Side-chain replacements in a minibinder against an LprI-like protein

The target is a protein from Pseudoleptotrichia goodfellowii that contains a lysozyme inhibitor LprI-like N-terminal domain. The sequence shown may be just one domain of it. Its site is a helical surface of charged, polar and nonpolar side chains, and the binder is a miniprotein of 63 residues.

Target sequence: MKKVFLLFLLFSLMAFAGYKEDLEKRMKIVEKGINKDTESTAEAVDAQVKTYEAWDKEMNIVYKKLINKIEEIEKKYGEEYKGFKASLIKTQKSWVEFRDNEADFSQRPFGRGSMGRVIRAGTRAEMTKDRALELAEYYDEVSEF

Starting binder: MTIEEYLAARRRHLIDDEGGVTSPDPESLRRRAAAAGLDPDDLTEEQAEAVADAYFAEYFDDE

Computed backbone of the complex, before any changes:
């Protein structure tokens, strides 16, 4: 009984992966398409920019979903969750500023030529991917409210 | 000014009322400026604004 129940729960979790895991799966396909035929530094910059733009769109989609869910929580549970939405807005604004500053810094050792531009665009893409997935994880967590 | 200088100065105004962010990659704006016959390292503020406005017009049309 317990082994069968545990196996059913594990299967259900894998079959119903939530928003974060769905996003990871979709974006693996997108990233493969973007990076398929990268042969020059100019093509590498372009691929990183396209990767950044794809993840930036996804990050903002999940961010808006998270905002809406948090608004529902504040309305339903009142004072206990007062300030939840404001806290998310504050941290996202701080994170955007940090991301942009970090990308600018990461470029510095490589200069302002093609190599530096690849590094800057790549840093923006990777940080935005990580943040989109982090917000997706928060969204999955708060969706159990 | 450079595209990078423009973005740094305007970054605070790209955040909407609820903290959502659309921040163009500097390389996207540099490419658009070059396509318009401009030098992405030597723009007037008006030229940089025009490049960014065109980018956002296209960006929001695809939504």
């Amino acid at each position: 009984m317990k082994k069968v129940f545990l196996l059913f729960l594990l299967f259900s979790l894998m079959a119903f992966a939530g928003y974060k895991e769905d996003l990871e799966k979709r974006m693996k396909i997108v990233e493969k398409g973007i990076n398929k035929d990268t042969e020059s530094t100019a093509e590498a910059v372009d691929a990183q920019v396209k990767t950044y733009e794809a993840w930036d769109k996804e990050m903002n989609i999940v961010y808006k979903k998270l905002i809406n869910k948090i608004e529902e929580i504040e309305k339903k549970y009142g004072e206990e969750y007062k300030g939840f939405k404001a806290s998310l807005i504050k941290t996202q604004k701080s994170w955007v500023e940090f991301r942009d500053n970090e990308a600018d810094f990461s470029q510095r050792p490589f200069g302002r030529g093609s190599m530096g531009r690849v590094i800057r665009a790549g840093t923006r893409a990777e940080m935005t991917k990580d943040r989109a997935l982090e917000l997706a994880e928060y969204y999955d967590e708060v969706s159990e409210f | 000014m450079t595209i990078e200088e423009y973005l740094a100065a305007r970054r605070r105004h790209l955040i909407d009322d609820e903290g959502g962010v659309t921040s163009p990659d500097p390389e996207s704006l540099r490419r658009r400026a070059a396509a318009a016959g401009l030098d992405p390292d030597d723009l007037t503020e008006e030229q940089a604004e025009a490049v960014a406005d065109a980018y956002f017009a296209e960006y929001f049309d695809d939504e």

Every structure and every effect on binding described here comes from computation, not experiment. Each trial alters the reference, the best binder so far, and is compared with it.

If the binder undergoes p.Val21Phe, its complex with the target is predicted to form more readily. This loop position keeps its backbone hydrogen bond to target Asn60, but where valine rests on Val96, the ring lies against Tyr63, Gln92 and Lys93. The larger side chain probably buries more surface. The variant becomes the reference.

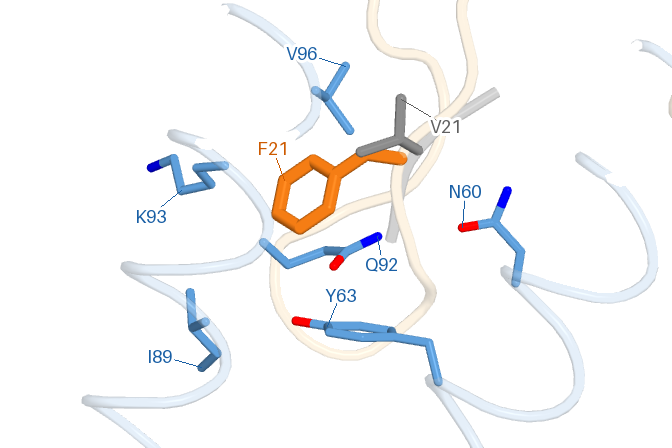
The p.Val21Phe replacement, old side chain gray and new orange, with target Asn60, Tyr63, Gln92 and Lys93 in blue. The close-ups each come from a single predicted structure, whose polar contacts are dashed; the text goes by what most predictions agree on, which may be fewer bonds.

Taken on its own, p.Tyr59Arg appears binding-neutral in the model. In the binder's third helix, a hydrogen bond to target Asp56 becomes a salt bridge, and arginine also bonds to the backbone of target Glu53. The cost of stripping water from the charges may cancel the gain. The reference stands.

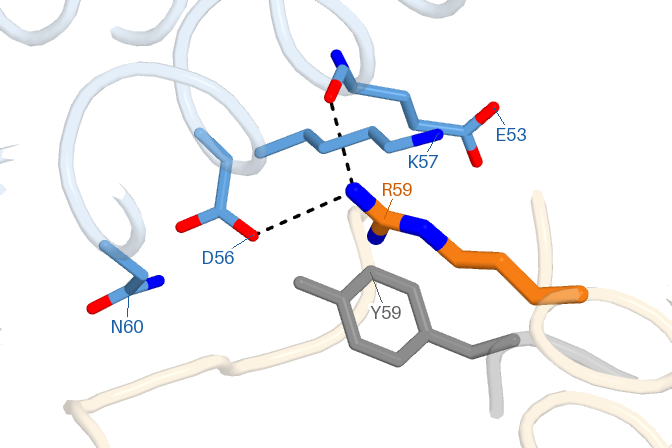
The p.Tyr59Arg replacement beside target Glu53 and Asp56.

In terms of predicted binding, p.Gly20Met/p.Ser23Val/p.Tyr59Arg is an improvement over the reference. Methionine packs against target Asn60 and Lys64, which glycine only grazes. Valine gives up serine's side-chain hydrogen bonds to target Arg99, Asp100 and Arg124 but keeps the backbone bonds to Tyr52 and Arg124. Arginine repeats the contacts that are neutral alone, so the benefit probably comes from one or both loop replacements. All three are carried forward.

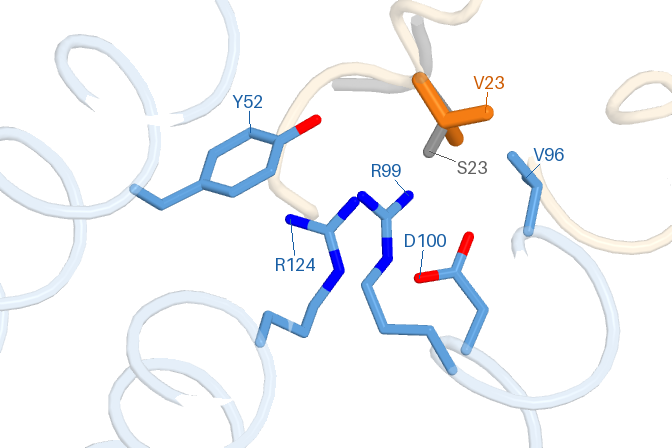
The p.Ser23Val replacement among target Tyr52, Arg99, Asp100 and Arg124.

When p.Met20Gln is applied, modelled binding persists essentially unchanged. Glutamine stays against target Asn60 but leaves Lys64, suggesting that this second contact matters little. Methionine is retained.

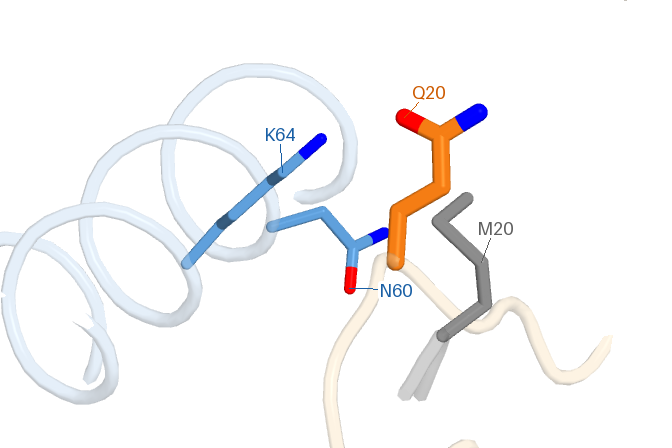
The p.Met20Gln replacement with target Asn60 and Lys64.

After p.Phe21Ile/p.Val23Ser/p.Asp25Glu, the predicted affinity is far lower. Isoleucine loses the ring's packing against target Tyr63 and Lys93. Serine regains a hydrogen bond to target Asp100, but its backbone no longer bonds to Arg124. Glutamate adds a salt bridge to target Arg120, evidently too little to compensate. The loss cannot be assigned to one replacement, and none is kept.

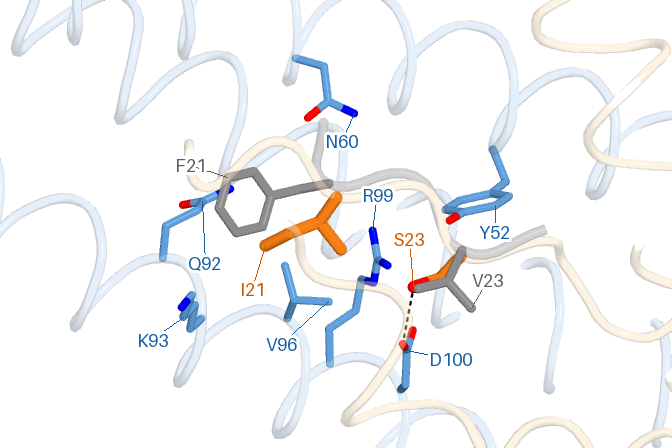
The p.Phe21Ile/p.Val23Ser replacements near target Tyr52, Gln92, Val96 and Asp100.

If the binder undergoes p.Pro26Asn, the complex is expected to form less readily. Proline, at the start of the second helix, sits against target Arg120 and Arg124, whereas asparagine merely brushes Arg120. Binder Glu4 also loses its salt bridge to that arginine. The rigid ring probably supplies both packing and shape, and it stays.

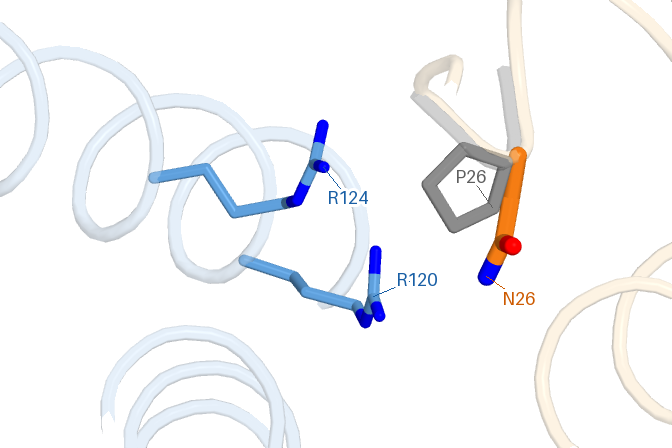
The p.Pro26Asn replacement beside target Arg120 and Arg124.

Taken on its own, p.Gly19Trp appears to favor binding in the model. Glycine hardly reaches the target from this loop position, while the indole lies on target Lys64 and Ile67. A broad ring plausibly suits the nonpolar patch formed by isoleucine and the hydrocarbon stem of lysine. Tryptophan joins the reference.

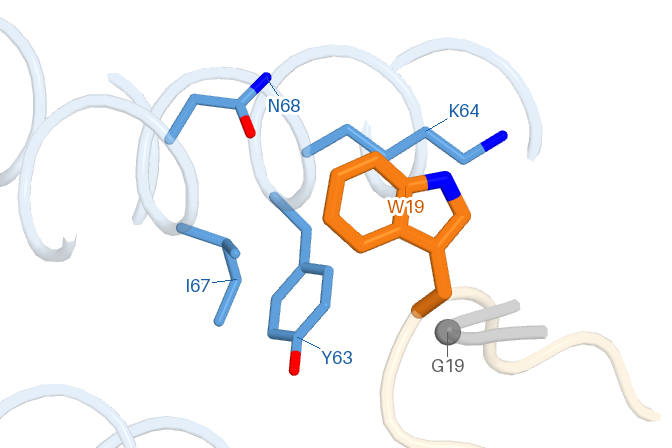
The p.Gly19Trp replacement with target Tyr63, Lys64, Ile67 and Asn68.

In terms of computed binding, p.Ile15Val/p.Phe21Tyr/p.Glu27Gln is a long step backward. In the first helix, the shorter valine largely withdraws from target Lys93 and Val96. Tyrosine keeps phenylalanine's contacts. Uncharged glutamine forfeits salt bridges to target Arg117 and Arg120, along with packing against Val45 and Val49. Lost charge and lost packing may both contribute, and the set is discarded.

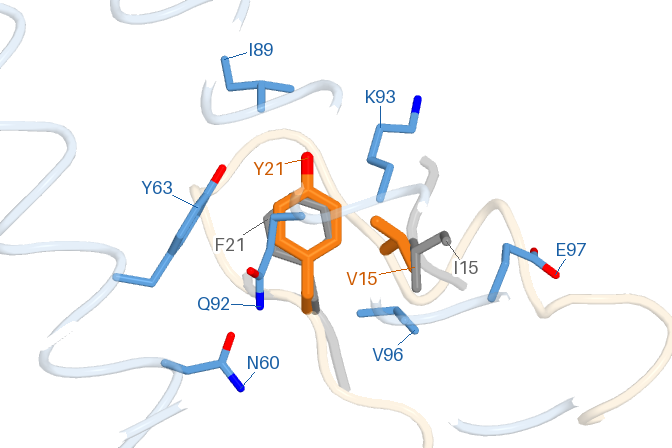
The p.Ile15Val/p.Phe21Tyr replacements near target Tyr63, Gln92, Lys93 and Val96.

When p.Val23Gln/p.Asp25Leu is applied, contact with the target is predicted to weaken sharply. The variant cannot be placed reliably, so its contacts are unknown. Leucine cannot reproduce aspartate's salt bridge to target Arg124, which is one possible cause, although glutamine may also fit poorly. The reference is unchanged.

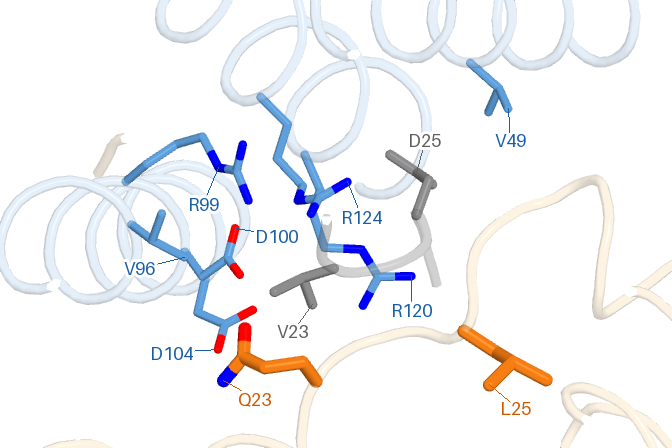
The p.Val23Gln/p.Asp25Leu variant laid onto the reference pose, near target Val49, Asp100 and Arg124.

After p.Met20Tyr/p.Phe21Ala, the computed affinity is lower. Tyrosine rests on target Asn60 as methionine does. Alanine keeps the backbone bond to Asn60 but abandons target Tyr63, Gln92, Lys93 and Val96, making the missing ring the likelier cause. Neither replacement is kept.

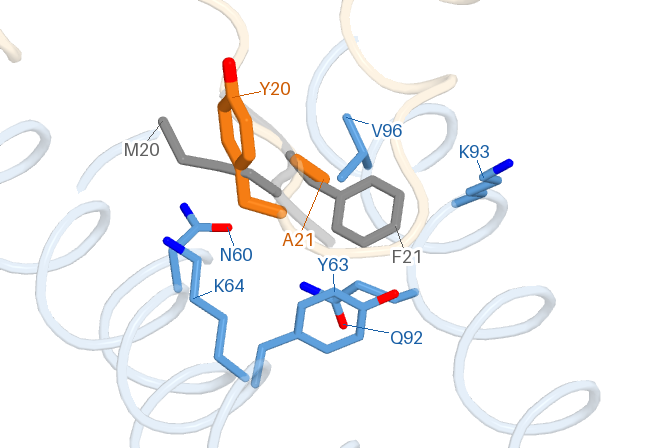
The p.Met20Tyr/p.Phe21Ala replacements with target Asn60, Tyr63, Gln92 and Val96.

If the binder undergoes p.Arg31Thr, the complex is predicted to form about as readily. Threonine, in the second helix, makes no lasting contact, so arginine's salt bridge to target Asp46 seems dispensable. The reference stands.

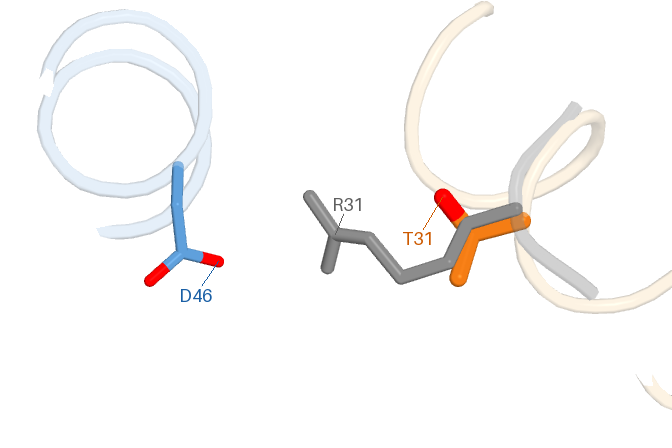
The p.Arg31Thr replacement near target Asp46.

Taken as a pair, p.Glu18Asp/p.Trp19Phe appears to disfavor modelled binding. Aspartate loses the backbone bond to target Tyr63 and the packing against Ile89. Phenylalanine leaves target Ile67 and only skims Lys64. This stretch of loop seems to loosen, through either replacement or both, and the pair is dropped.

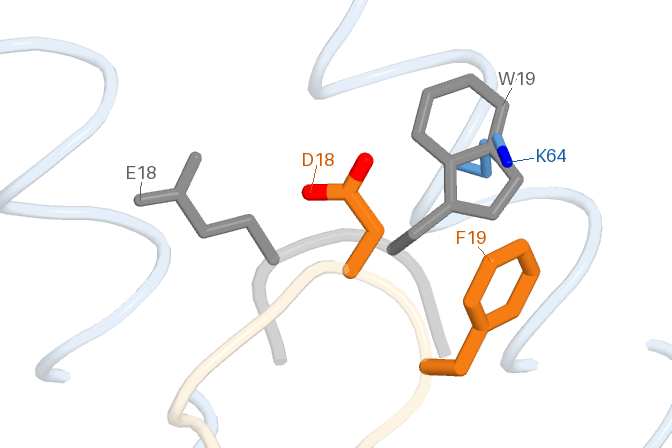
The p.Glu18Asp/p.Trp19Phe replacements near target Lys64, with the old binder laid onto the new pose.

In terms of predicted binding, p.Pro24Val is a large step backward. Direct contacts do not explain it, since proline scarcely meets target Arg124 and valine has no steady partner. Proline may instead hold the loop in a favorable shape. Elsewhere, binder Glu4 and Arg11 lose salt bridges to target Arg120 and Glu97, respectively. Proline stays.

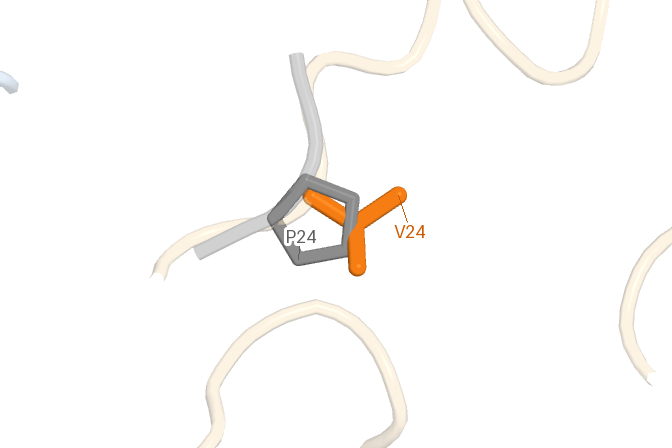
The p.Pro24Val replacement, with no target residue close enough to draw.

When p.Ile15His/p.Trp19Glu/p.Val23Lys is applied, binding is expected to weaken greatly. Histidine loses isoleucine's hold on target Lys93 and Val96. Glutamate trades tryptophan's packing for a position near the like charge of target Glu71. Lysine gains a salt bridge to target Asp100 but loses the backbone bond to Arg124. One new ion pair apparently cannot offset these losses, and all three are discarded.

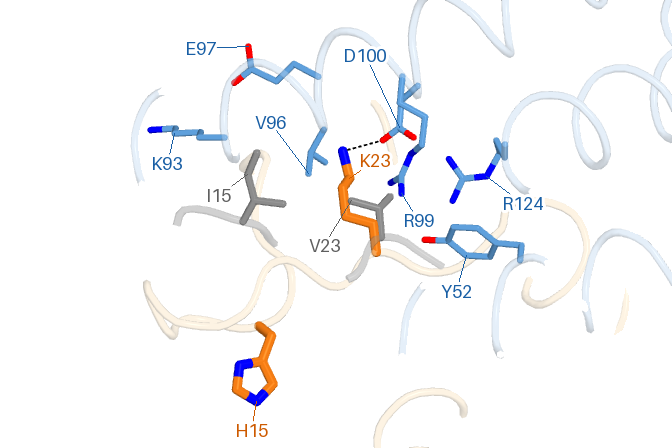
The p.Ile15His/p.Val23Lys replacements among target Lys93, Val96, Asp100 and Arg124.

After p.Ile15Leu/p.Phe21Tyr, the predicted affinity is much lower. Leucine shifts its packing from target Lys93 to Glu97, keeps Val96 and adds a backbone bond to Lys93. Tyrosine retains all the ring's partners except target Val96. These modest changes hardly explain so large a loss. Both variants with binder Tyr21 fare very poorly, hinting that the hydroxyl is unwelcome, but neither isolates it. The reference stands.

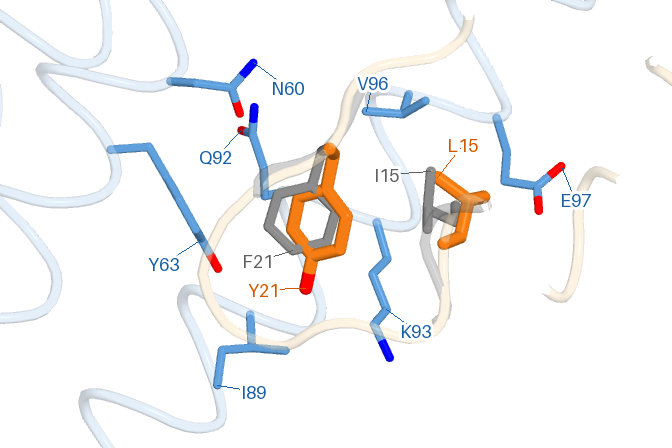
The p.Ile15Leu/p.Phe21Tyr replacements near target Tyr63, Lys93, Val96 and Glu97.

If the binder undergoes p.Glu18Gln/p.Phe21Leu/p.Glu27Asp, the complex is expected to form less readily. Glutamine preserves the contacts of position 18, while leucine loses target Val96. Aspartate still pairs with target Arg120 but loses the salt bridge to Arg117 and the packing against Val49. Shorter reach at binder positions 21 and 27 is a plausible cause, and nothing is carried forward.

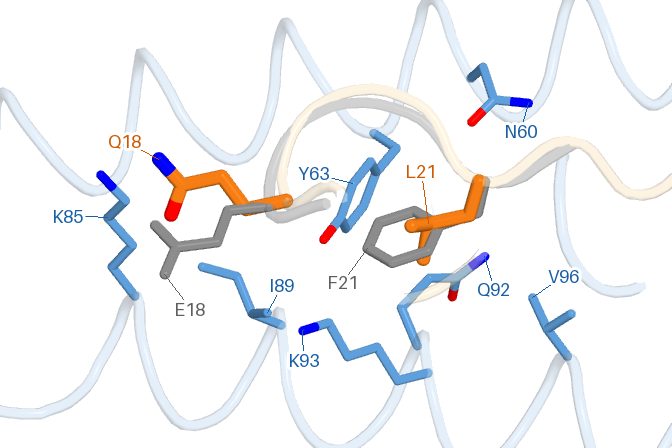
The p.Glu18Gln/p.Phe21Leu replacements with target Tyr63, Ile89, Lys93 and Val96.

Taken together, p.Glu18Gly/p.Arg31Thr appears to favor binding in the model. Glycine gives up packing against target Ile89 but keeps the backbone bond to Tyr63, and binder Asp16 gains a backbone bond to target Lys93. Threonine again drops the salt bridge to target Asp46. Since that replacement is neutral alone, glycine probably supplies the gain, perhaps by letting the loop turn more easily. Both are kept.

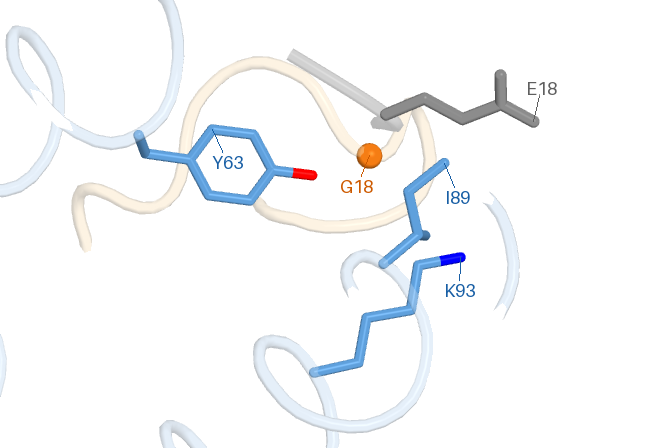
The p.Glu18Gly replacement near target Tyr63, Ile89 and Lys93.

The best design overall is p.Glu18Gly/p.Gly19Trp/p.Gly20Met/p.Val21Phe/p.Ser23Val/p.Arg31Thr/p.Tyr59Arg. It is predicted to bind far better than the starting binder, and its interface is modelled with confidence.

Final binder: MTIEEYLAARRRHLIDDGWMFTVPDPESLRTRAAAAGLDPDDLTEEQAEAVADAYFAERFDDE

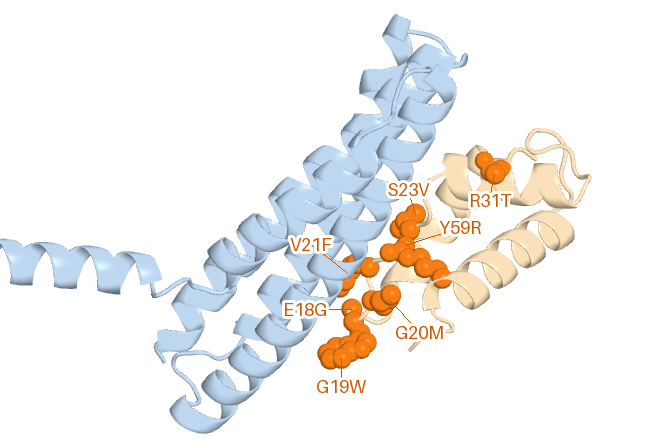
The whole final complex, target pale blue and binder pale orange, with side chains that differ from the start as orange spheres.

The predictions favor a binder loop whose backbone bonds to target Tyr52, Asn60, Tyr63 and Arg124 while large aromatic side chains cover the helices. Binder Trp19, on target Lys64 and Ile67, and binder Phe21, among target Tyr63, Gln92, Lys93 and Val96, each help in isolation. Single replacements also support keeping binder Pro24 and Pro26. On the less direct evidence of combined replacements, the models prefer isoleucine at binder position 15, glycine at 18, and aspartate at 25 and glutamate at 27 facing target Arg117, Arg120 and Arg124. Binder positions 20, 31 and 59 tolerate some variation.

The predictions argue against shrinking either aromatic anchor, placing an acid at binder position 19, removing the charges that face the target's arginines and, tentatively, adding a hydroxyl to binder Phe21. An extra salt bridge alone is no assurance of better predicted binding.